# Antibody substitutions at a helical surface of a Rothia HEAT repeat protein

The binder, an antibody Fv, covered a helical surface of a HEAT repeat domain-containing protein from Rothia, where acidic side chains lay beside exposed hydrophobic ones.

Target sequence: MGEELKRVVAYKLLSADRDTVIDGLMEMVFAVGDVTWVSEQLCEQADSADTGVSSLAITCFGHLAQLHQQVGDTSRIFQLLRDKHRSPVPDIRGAAEDAMEDISVFMGIDLRKK

Starting heavy and light chains: VH: QVQLVQSGAEVKKPGASVKVSCKASGYTFKDYVINWMRQAPGQGLEWMGWIYALVEHKKYADKFQGRVTFTLDTSISTAYMELSRLRSDDTAVYYCARGSLLEMHLRYWGQGTLVTVSS VL: DVVMTQSPLSLPVTLGQPASISCRSSQSVLDGDIFVFMHWYLQKPGQSPQLLIYKISNRASGVPDRFSGSGSGTDFTLKISRVEAEDVGVYYCMQTNVFSATFGQGTKLEIK

Predicted structure:
Amino acid sequence: MGEELKRVVAYKLLSADRDTVIDGLMEMVFAVGDVTWVSEQLCEQADSADTGVSSLAITCFGHLAQLHQQVGDTSRIFQLLRDKHRSPVPDIRGAAEDAMEDISVFMGIDLRKK
Amino acid sequence: QVQLVQSGAEVKKPGASVKVSCKASGYTFKDYVINWMRQAPGQGLEWMGWIYALVEHKKYADKFQGRVTFTLDTSISTAYMELSRLRSDDTAVYYCARGSLLEMHLRYWGQGTLVTVSS
Amino acid sequence: DVVMTQSPLSLPVTLGQPASISCRSSQSVLDGDIFVFMHWYLQKPGQSPQLLIYKISNRASGVPDRFSGSGSGTDFTLKISRVEAEDVGVYYCMQTNVFSATFGQGTKLEIK
């Protein structure tokens, strides 16, 4: 059951159609229970050339924190968020700040220190 | 204070289109989802779909797919709903409401827009 | 398609007495892989709907504690411990997920 949904989402994330990619992002965050797998896909999408896709992917780490009180590989993900917080792109910086705030609220971890 | 203010009542003929506006204030427009509902006279509420301002991503209820279009003008924090090929049974009050992406509970509603379709 | 069935559709009640409205979903909020939520709204005569209860049992800001929600699986209930005149209107349940929403048919509450 869960493997079939992962397969469907993986195909959507490879689509050239932006709306299909966004559907895939939302489906995996709200329907796939494997936080580690979801986080791996979010890390890849956070580097998308489409700023809408990448800012949503970054924001979704906050959604994982709210829904599951955890994210995947915290070492990798926390470094990714710190890097994105320094991005020259305003929407990317904002998404990173929002995700960091959600992680602080729902997981009790303050990434903005240091 | 969060507020949604809708455009005024419309009278249309069958086959025409209508575009209803929903101007938002009191919150960061891109962070939330605008839902659209309608209510025919004497009938219950019916969900039409939503638009997420952050990515301009849309979902339409199956019943309205192909006839309804949601758009945004983020510079004036306004959402639009356009319904085409109007029929007499599209006569209803149309509502916008703000929800969050995660839970979609609709805390703030517009005042409603009466659209009357008559020959 | 999710179908939300409310019962009763018409609910005449004596002031000060309790009232109960049930809502049944064709899709369980506890089953499946997707997050699903249940909410309740009141539409007073001539007004836009207002949120009463979200996520089954949480009262929205400003909603009196005489309103309570409960339920699980496919069966959900809104209760009013003592009906007041201001409670008149049509009550709607709504099931949501991130992709869609469905309202029940509505329950019209009236004072006898």
């Amino acid at each position: 059951m869960g493997e079939e949904l992962k397969r469907v989402v993986a195909y959507k994330l490879l689509s050239a159609d932006r709306d299909t990619v966004i559907d895939g992002l939302m489906e995996m965050v709200f329907a796939v229970g494997d936080v580690t797998w979801v986080s791996e896909q979010l890390c890849e999408q956070a580097d998308s050339a489409d700023t809408g896709v990448s800012s949503l992917a970054i924001t979704c780490f906050g959604h994982l924190a709210q829904l599951h009180q955890q994210v995947g590989d915290t070492s990798r993900i926390f470094q990714l968020l710190r890097d994105k917080h320094r991005s020259p792109v305003p929407d990317i910086r904002g998404a990173a700040e929002d995700a960091m705030e959600d992680i602080s609220v729902f997981m009790g971890i303050d990434l903005r220190k240091k | 204070q969060v507020q949604l203010v809708q455009s005024g009542a419309e009278v249309k003929k069958p086959g025409a289109s209508v575009k209803v506006s929903c101007k938002a204030s009191g919150y960061t427009f891109k962070d939330y989802v605008i839902n659209w509902m309608r209510q025919a006279p004497g009938q219950g509420l019916e969900w039409m779909g939503w638009i997420y301002a952050l990515v301009e991503h849309k979902k339409y209820a199956d019943k309205f797919q192909g006839r309804v279009t949601f758009t945004l003008d983020t510079s004036i924090s306004t959402a639009y709903m356009e319904l085409s090929r109007l029929r007499s049974d599209d006569t209803a009050v149309y509502y916008c409401a703000r929800g969050s992406l995660l839970e979609m509970h609709l805390r703030y509603w517009g005042q409603g827009t009466l659209v009357t379709v008559s020959s | 398609d999710v179908v939300m069935t409310q019962s009763p559709l018409s609910l005449p009640v004596t002031l000060g007495q309790p009232a109960s409205i049930s809502c049944r979903s064709s899709q369980s909020v506890l089953d499946g892989d997707i997050f699903v939520f249940m909410h309740w709204y009141l539409q007073k005569p001539g007004q836009s709907p207002q949120l009463l209860i979200y996520k089954i049992s949480n009262r929205a800001s400003g909603v009196p504690d005489r309103f309570s929600g409960s339920g699980s699986g496919t069966d959900f209930t809104l209760k009013i411990s003592r009906v007041e005149a201001e409670d008149v209107g049509v009550y709607y349940c709504m099931q949501t997920n991130v992709f869609s929403a469905t309202f029940g048919q509505g329950t019209k509450l009236e004072i006898k």

Numbering runs sequentially along each chain. However plausible, the structures and binding effects described here were computed, not measured.

## 1. Heavy His57

Methionine in place of heavy His57 appeared to impair predicted binding severely. The histidine had hydrogen-bonded to target Asp19 and Asp23 and rested against Ile22. The variant could not be placed reliably, plausibly because methionine cannot supply those bonds. The starting design remained the baseline.

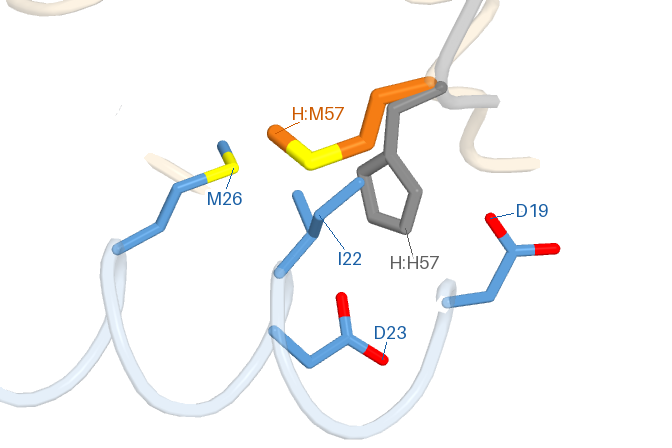
Methionine (orange) in place of heavy His57 (gray), overlaid on the earlier pose, with target Asp19, Ile22, Asp23 and Met26 (blue). Only one of the repeated predictions is pictured each time, with dashes for its possible hydrogen bonds; the description keeps to bonds found in a majority of the models.

## 2. Light Asp33

What asparagine in place of light Asp33 produced was essentially unaltered predicted binding. Both side chains only grazed target Phe30 and Ala31, so removing the charge seemed to matter little. Aspartate stayed.

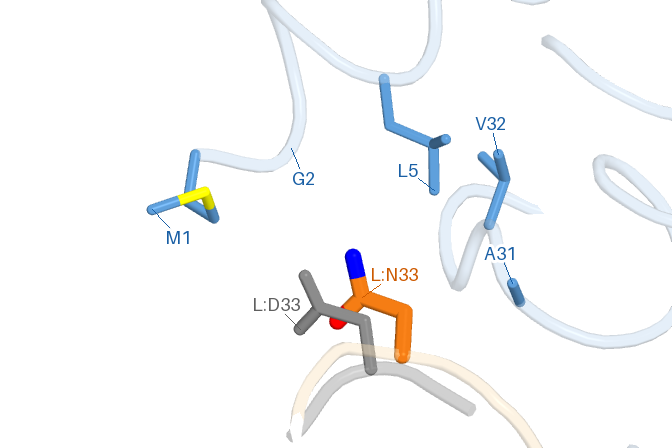
Asparagine in place of light Asp33, with target Met1, Leu5, Ala31 and Val32.

## 3. Light Phe99

Isoleucine in place of light Phe99 disfavored modelled binding and was dropped. The ring had lain against target Glu27, and a smaller, branched side chain may have covered that surface poorly. No dependable pose emerged to confirm this.

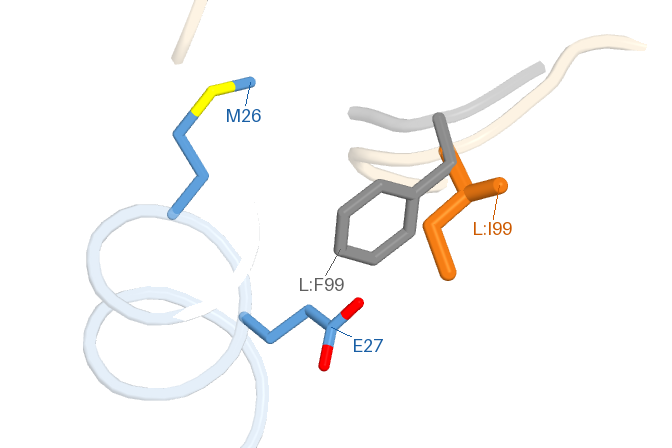
Isoleucine in place of light Phe99, with target Met26 and Glu27.

## 4. Heavy Val55

Tyrosine in place of heavy Val55 appeared to weaken predicted binding greatly. Valine had nestled against target Ile22 and Gly52, with a backbone hydrogen bond to Arg18. The variant's placement was uncertain, but tyrosine was probably too bulky for so close an approach. Valine stayed.

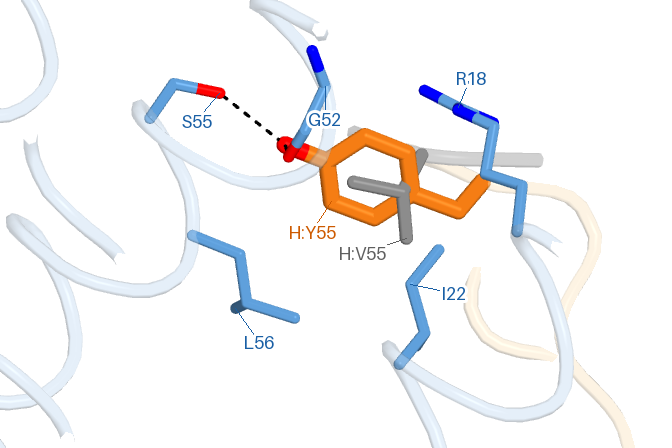
Tyrosine in place of heavy Val55, with target Arg18, Ile22, Gly52 and Leu56.

## 5. Light Asp31 and Val98

Glutamate in place of light Asp31, with isoleucine in place of light Val98, produced tighter predicted binding. Neither acid held a steady target contact. Valine had touched target Phe30, and the longer isoleucine also reached Met26, suggesting better hydrophobic coverage, although this variant alone could not apportion credit. Both substitutions entered the baseline.

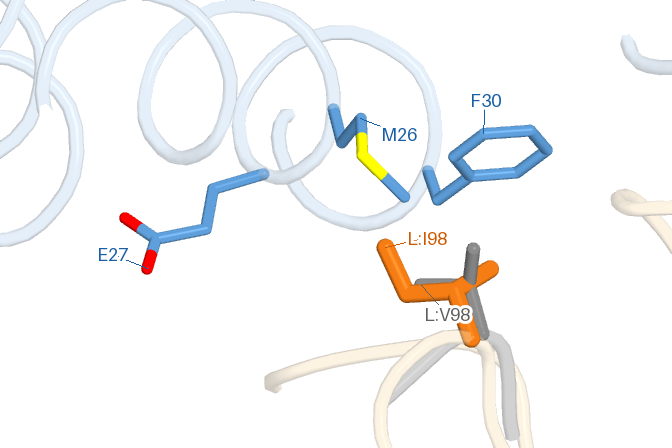
Isoleucine in place of light Val98, with target Met26, Glu27 and Phe30.

## 6. Heavy Glu103

Serine in place of heavy Glu103 disfavored computed binding and was not kept. Neither residue engaged the target consistently, yet neighboring heavy Leu102 lost its contact with target His63. Glutamate may have helped position the loop.

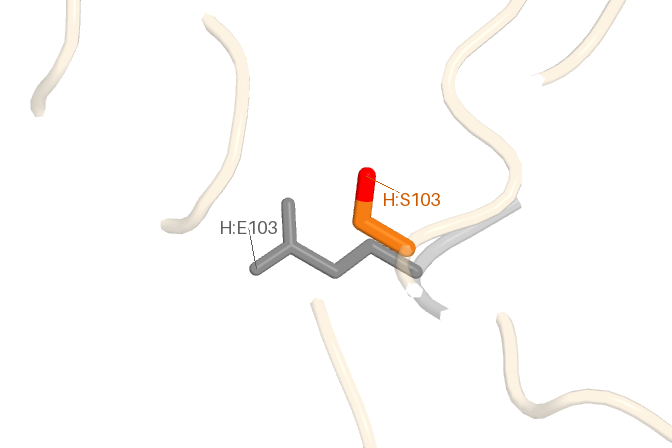
Serine in place of heavy Glu103, with no target residue close enough to show.

## 7. Light Asp33

Isoleucine in place of light Asp33 appeared to improve predicted binding. Aspartate had only brushed target Met1 and Ala31, whereas isoleucine settled against Leu5, a hydrophobic pairing less suited to the polar asparagine tried earlier. Light Phe99 gained contact with target Asp23, while light Ile34 left target Ala31 and light Phe35 lost its backbone hydrogen bond to target Phe30. This variant became the baseline.

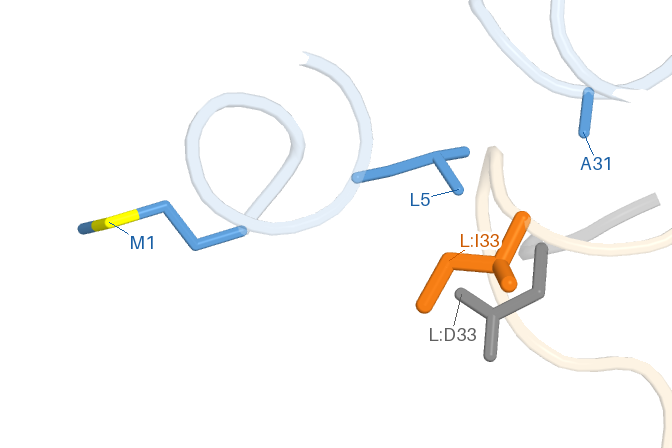
Isoleucine in place of light Asp33, with target Met1, Leu5 and Ala31.

## 8. Heavy Val55 and Leu102

Tyrosine in place of heavy Val55, with isoleucine in place of heavy Leu102, produced far weaker predicted binding. Valine had fitted against target Ile22 and Gly52, and leucine against Phe30, His63, Gln66 and Leu67. The variant had no trustworthy pose and was dropped. Tyrosine alone had already been very costly, so isoleucine's effect remained unknown.

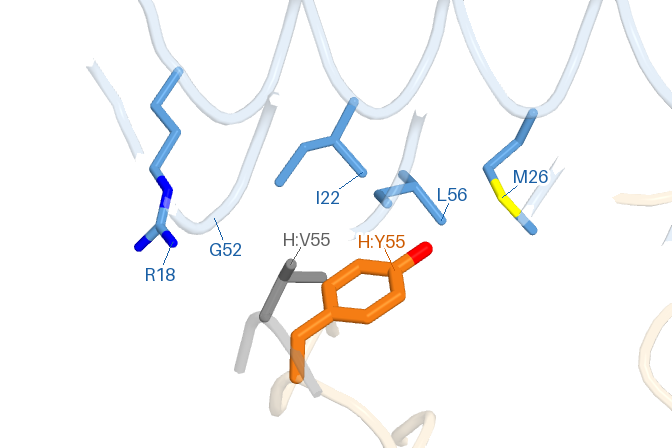
Tyrosine in place of heavy Val55, with target Arg18, Ile22, Met26, Gly52 and Leu56.

## 9. Light Phe99

Tyrosine in place of light Phe99 disfavored modelled binding. It kept contact with target Glu27 and added a hydrogen bond there, but gave up Asp23 and Met26, while heavy Met104 lost target Phe30. Gains at heavy Leu54 and light Phe35 apparently did not compensate. Accommodating the hydroxyl may have displaced the ring, and phenylalanine stayed.

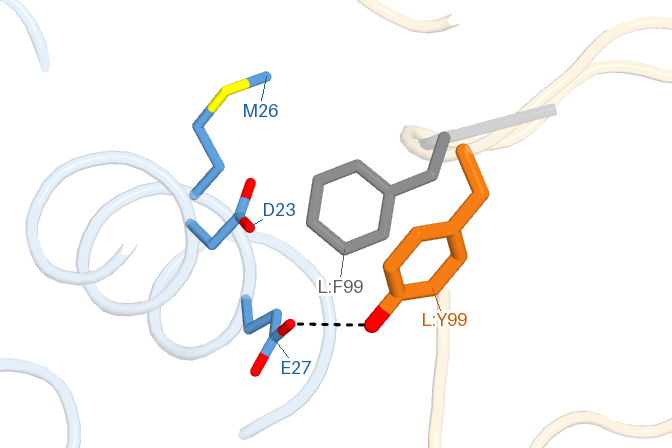
Tyrosine in place of light Phe99, with target Asp23, Met26 and Glu27.

## 10. Heavy Asp31

Asparagine in place of heavy Asp31 appeared to have little effect on predicted binding. The aspartate had sat near the similarly charged target Asp98, which asparagine merely skimmed. Any repulsion was probably mild, and the baseline stood.

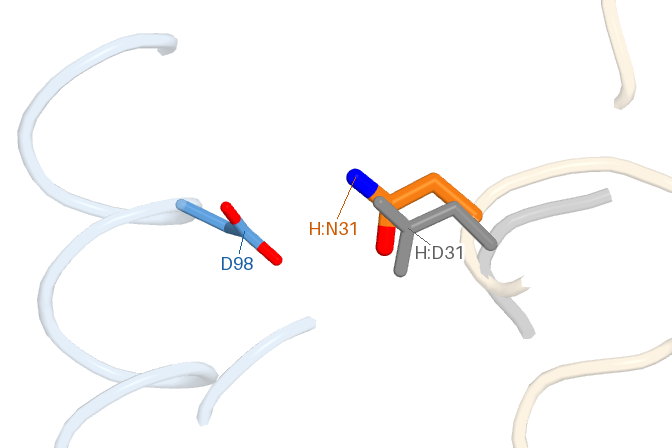
Asparagine in place of heavy Asp31, with target Asp98.

## 11. Light Ile98

What leucine in place of light Ile98 produced was much the same computed binding. Both isomers lay against target Met26, Glu27 and Phe30, suggesting that hydrophobic bulk mattered more here than branching. Isoleucine was retained.

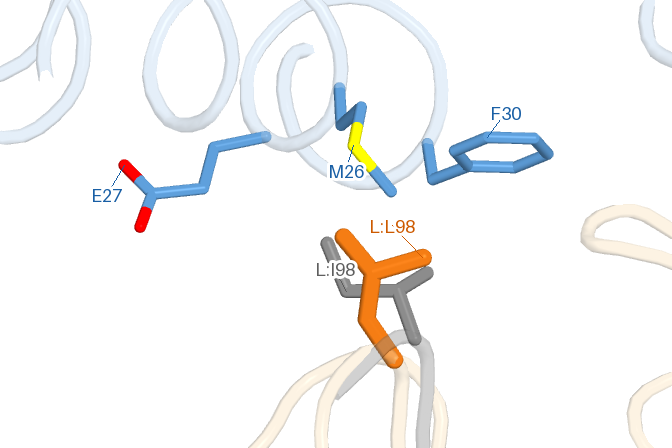
Leucine in place of light Ile98, with target Met26, Glu27 and Phe30.

## 12. Heavy Glu103

Aspartate in place of heavy Glu103 disfavored predicted binding and was discarded. Glutamate's glancing contact with target Gln66 disappeared. Heavy Tyr52, heavy Met104 and light Phe99 lost target Leu56, Phe30 and Asp23, respectively, although heavy Val55 and light Ile34 gained contacts. Since serine had also fared worse, glutamate's length seemed important, and charge alone insufficient.

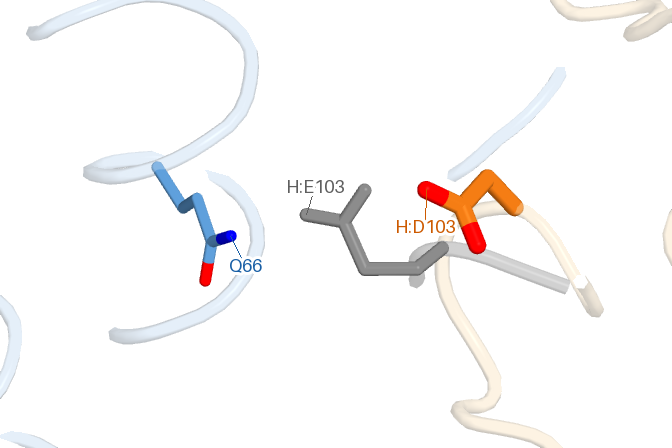
Aspartate in place of heavy Glu103, with target Gln66.

## 13. Heavy Tyr52

Tryptophan in place of heavy Tyr52 appeared to impair modelled binding sharply. Tyrosine had leaned on target Leu56. The larger ring system may have crowded that spot, though the variant's pose was too uncertain to tell. Tyrosine stayed.

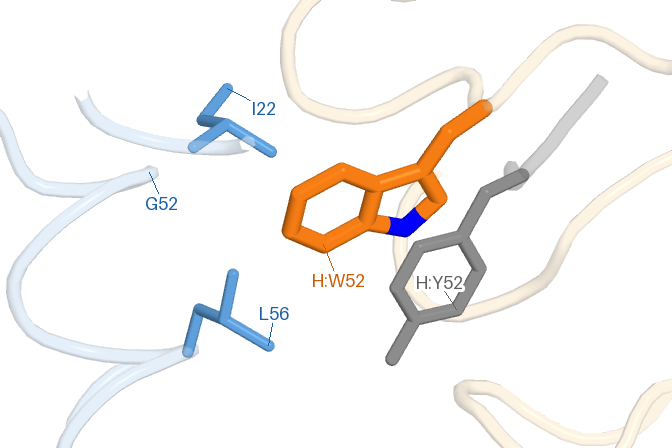
Tryptophan in place of heavy Tyr52, with target Ile22, Gly52 and Leu56.

## 14. Heavy Gly99

What arginine in place of heavy Gly99 produced was tighter predicted binding, and it joined the baseline. Neither residue made lasting contact with the target, although heavy Val55 gained target Leu56. The contacts did not readily explain the result; replacing flexible glycine may have steadied the loop.

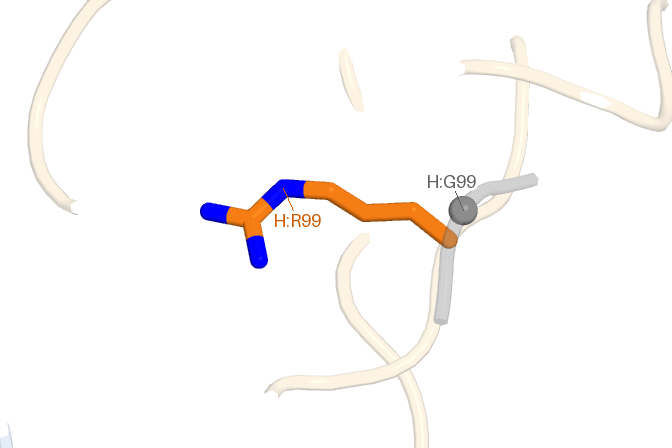
Arginine in place of heavy Gly99, with no target residue close enough to show.

## 15. Light Glu31

Aspartate in place of light Glu31 had a roughly neutral influence on predicted binding, so glutamate stayed. Neither engaged the target steadily. This reversal suggested that the gain in variant 5 had come mainly from light Ile98.

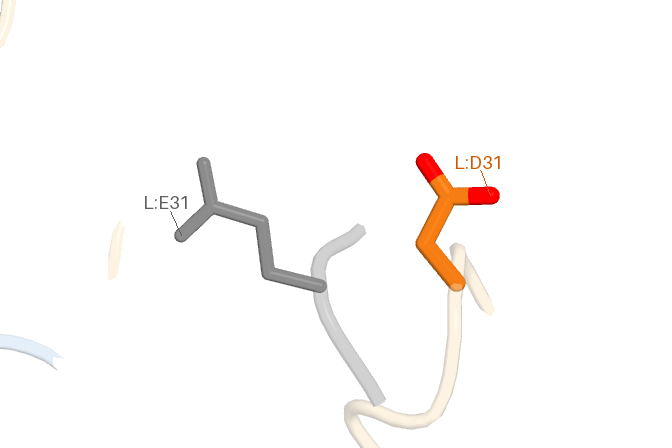
Aspartate in place of light Glu31, with the earlier binder overlaid on the new pose and no target residue close enough to show.

## What the predictions favored

Variant 14 was the best overall, with far better predicted binding than the start and an interface modelled with moderate confidence. It carried heavy Arg99 and light Glu31, Ile33 and Ile98.

Final heavy and light chains: VH: QVQLVQSGAEVKKPGASVKVSCKASGYTFKDYVINWMRQAPGQGLEWMGWIYALVEHKKYADKFQGRVTFTLDTSISTAYMELSRLRSDDTAVYYCARRSLLEMHLRYWGQGTLVTVSS VL: DVVMTQSPLSLPVTLGQPASISCRSSQSVLEGIIFVFMHWYLQKPGQSPQLLIYKISNRASGVPDRFSGSGSGTDFTLKISRVEAEDVGVYYCMQTNIFSATFGQGTKLEIK

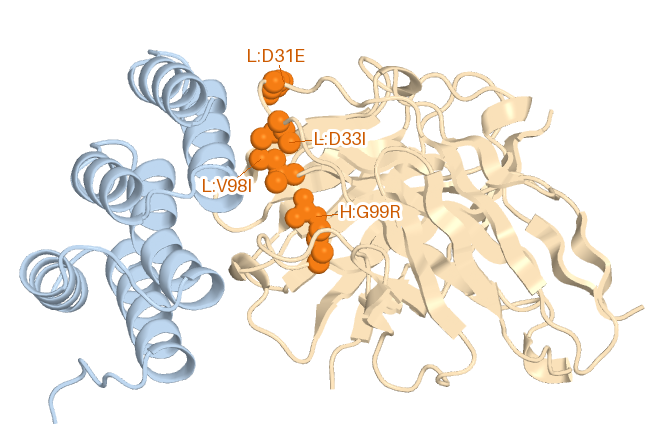
The final complex, with the target pale blue, the binder pale orange and side chains that differ from the start as orange spheres.

The predictions favored hydrophobic coverage around target Met26 and Phe30, supplied by heavy Trp50, Leu101, Leu102 and Met104, isoleucine or leucine at light position 98, and phenylalanine at light position 99. Isoleucine was also preferred at light position 33, although its contact with target Leu5 did not persist in the final model.

Target Asp19 and Asp23 were matched by hydrogen bonds from heavy His57, and Asp23 also by a salt bridge from heavy Lys59, which was never varied. Around target Ile22, Gly52 and Leu56, the predictions favored compact valine at heavy position 55 and tyrosine at heavy position 52. Heavy Arg99 and Glu103 seemed to help indirectly.

The changes to avoid, by these predictions, were enlarging heavy Tyr52 or Val55, removing the hydrogen bonds of heavy His57, shortening heavy Glu103, and exchanging light Phe99 for isoleucine or tyrosine.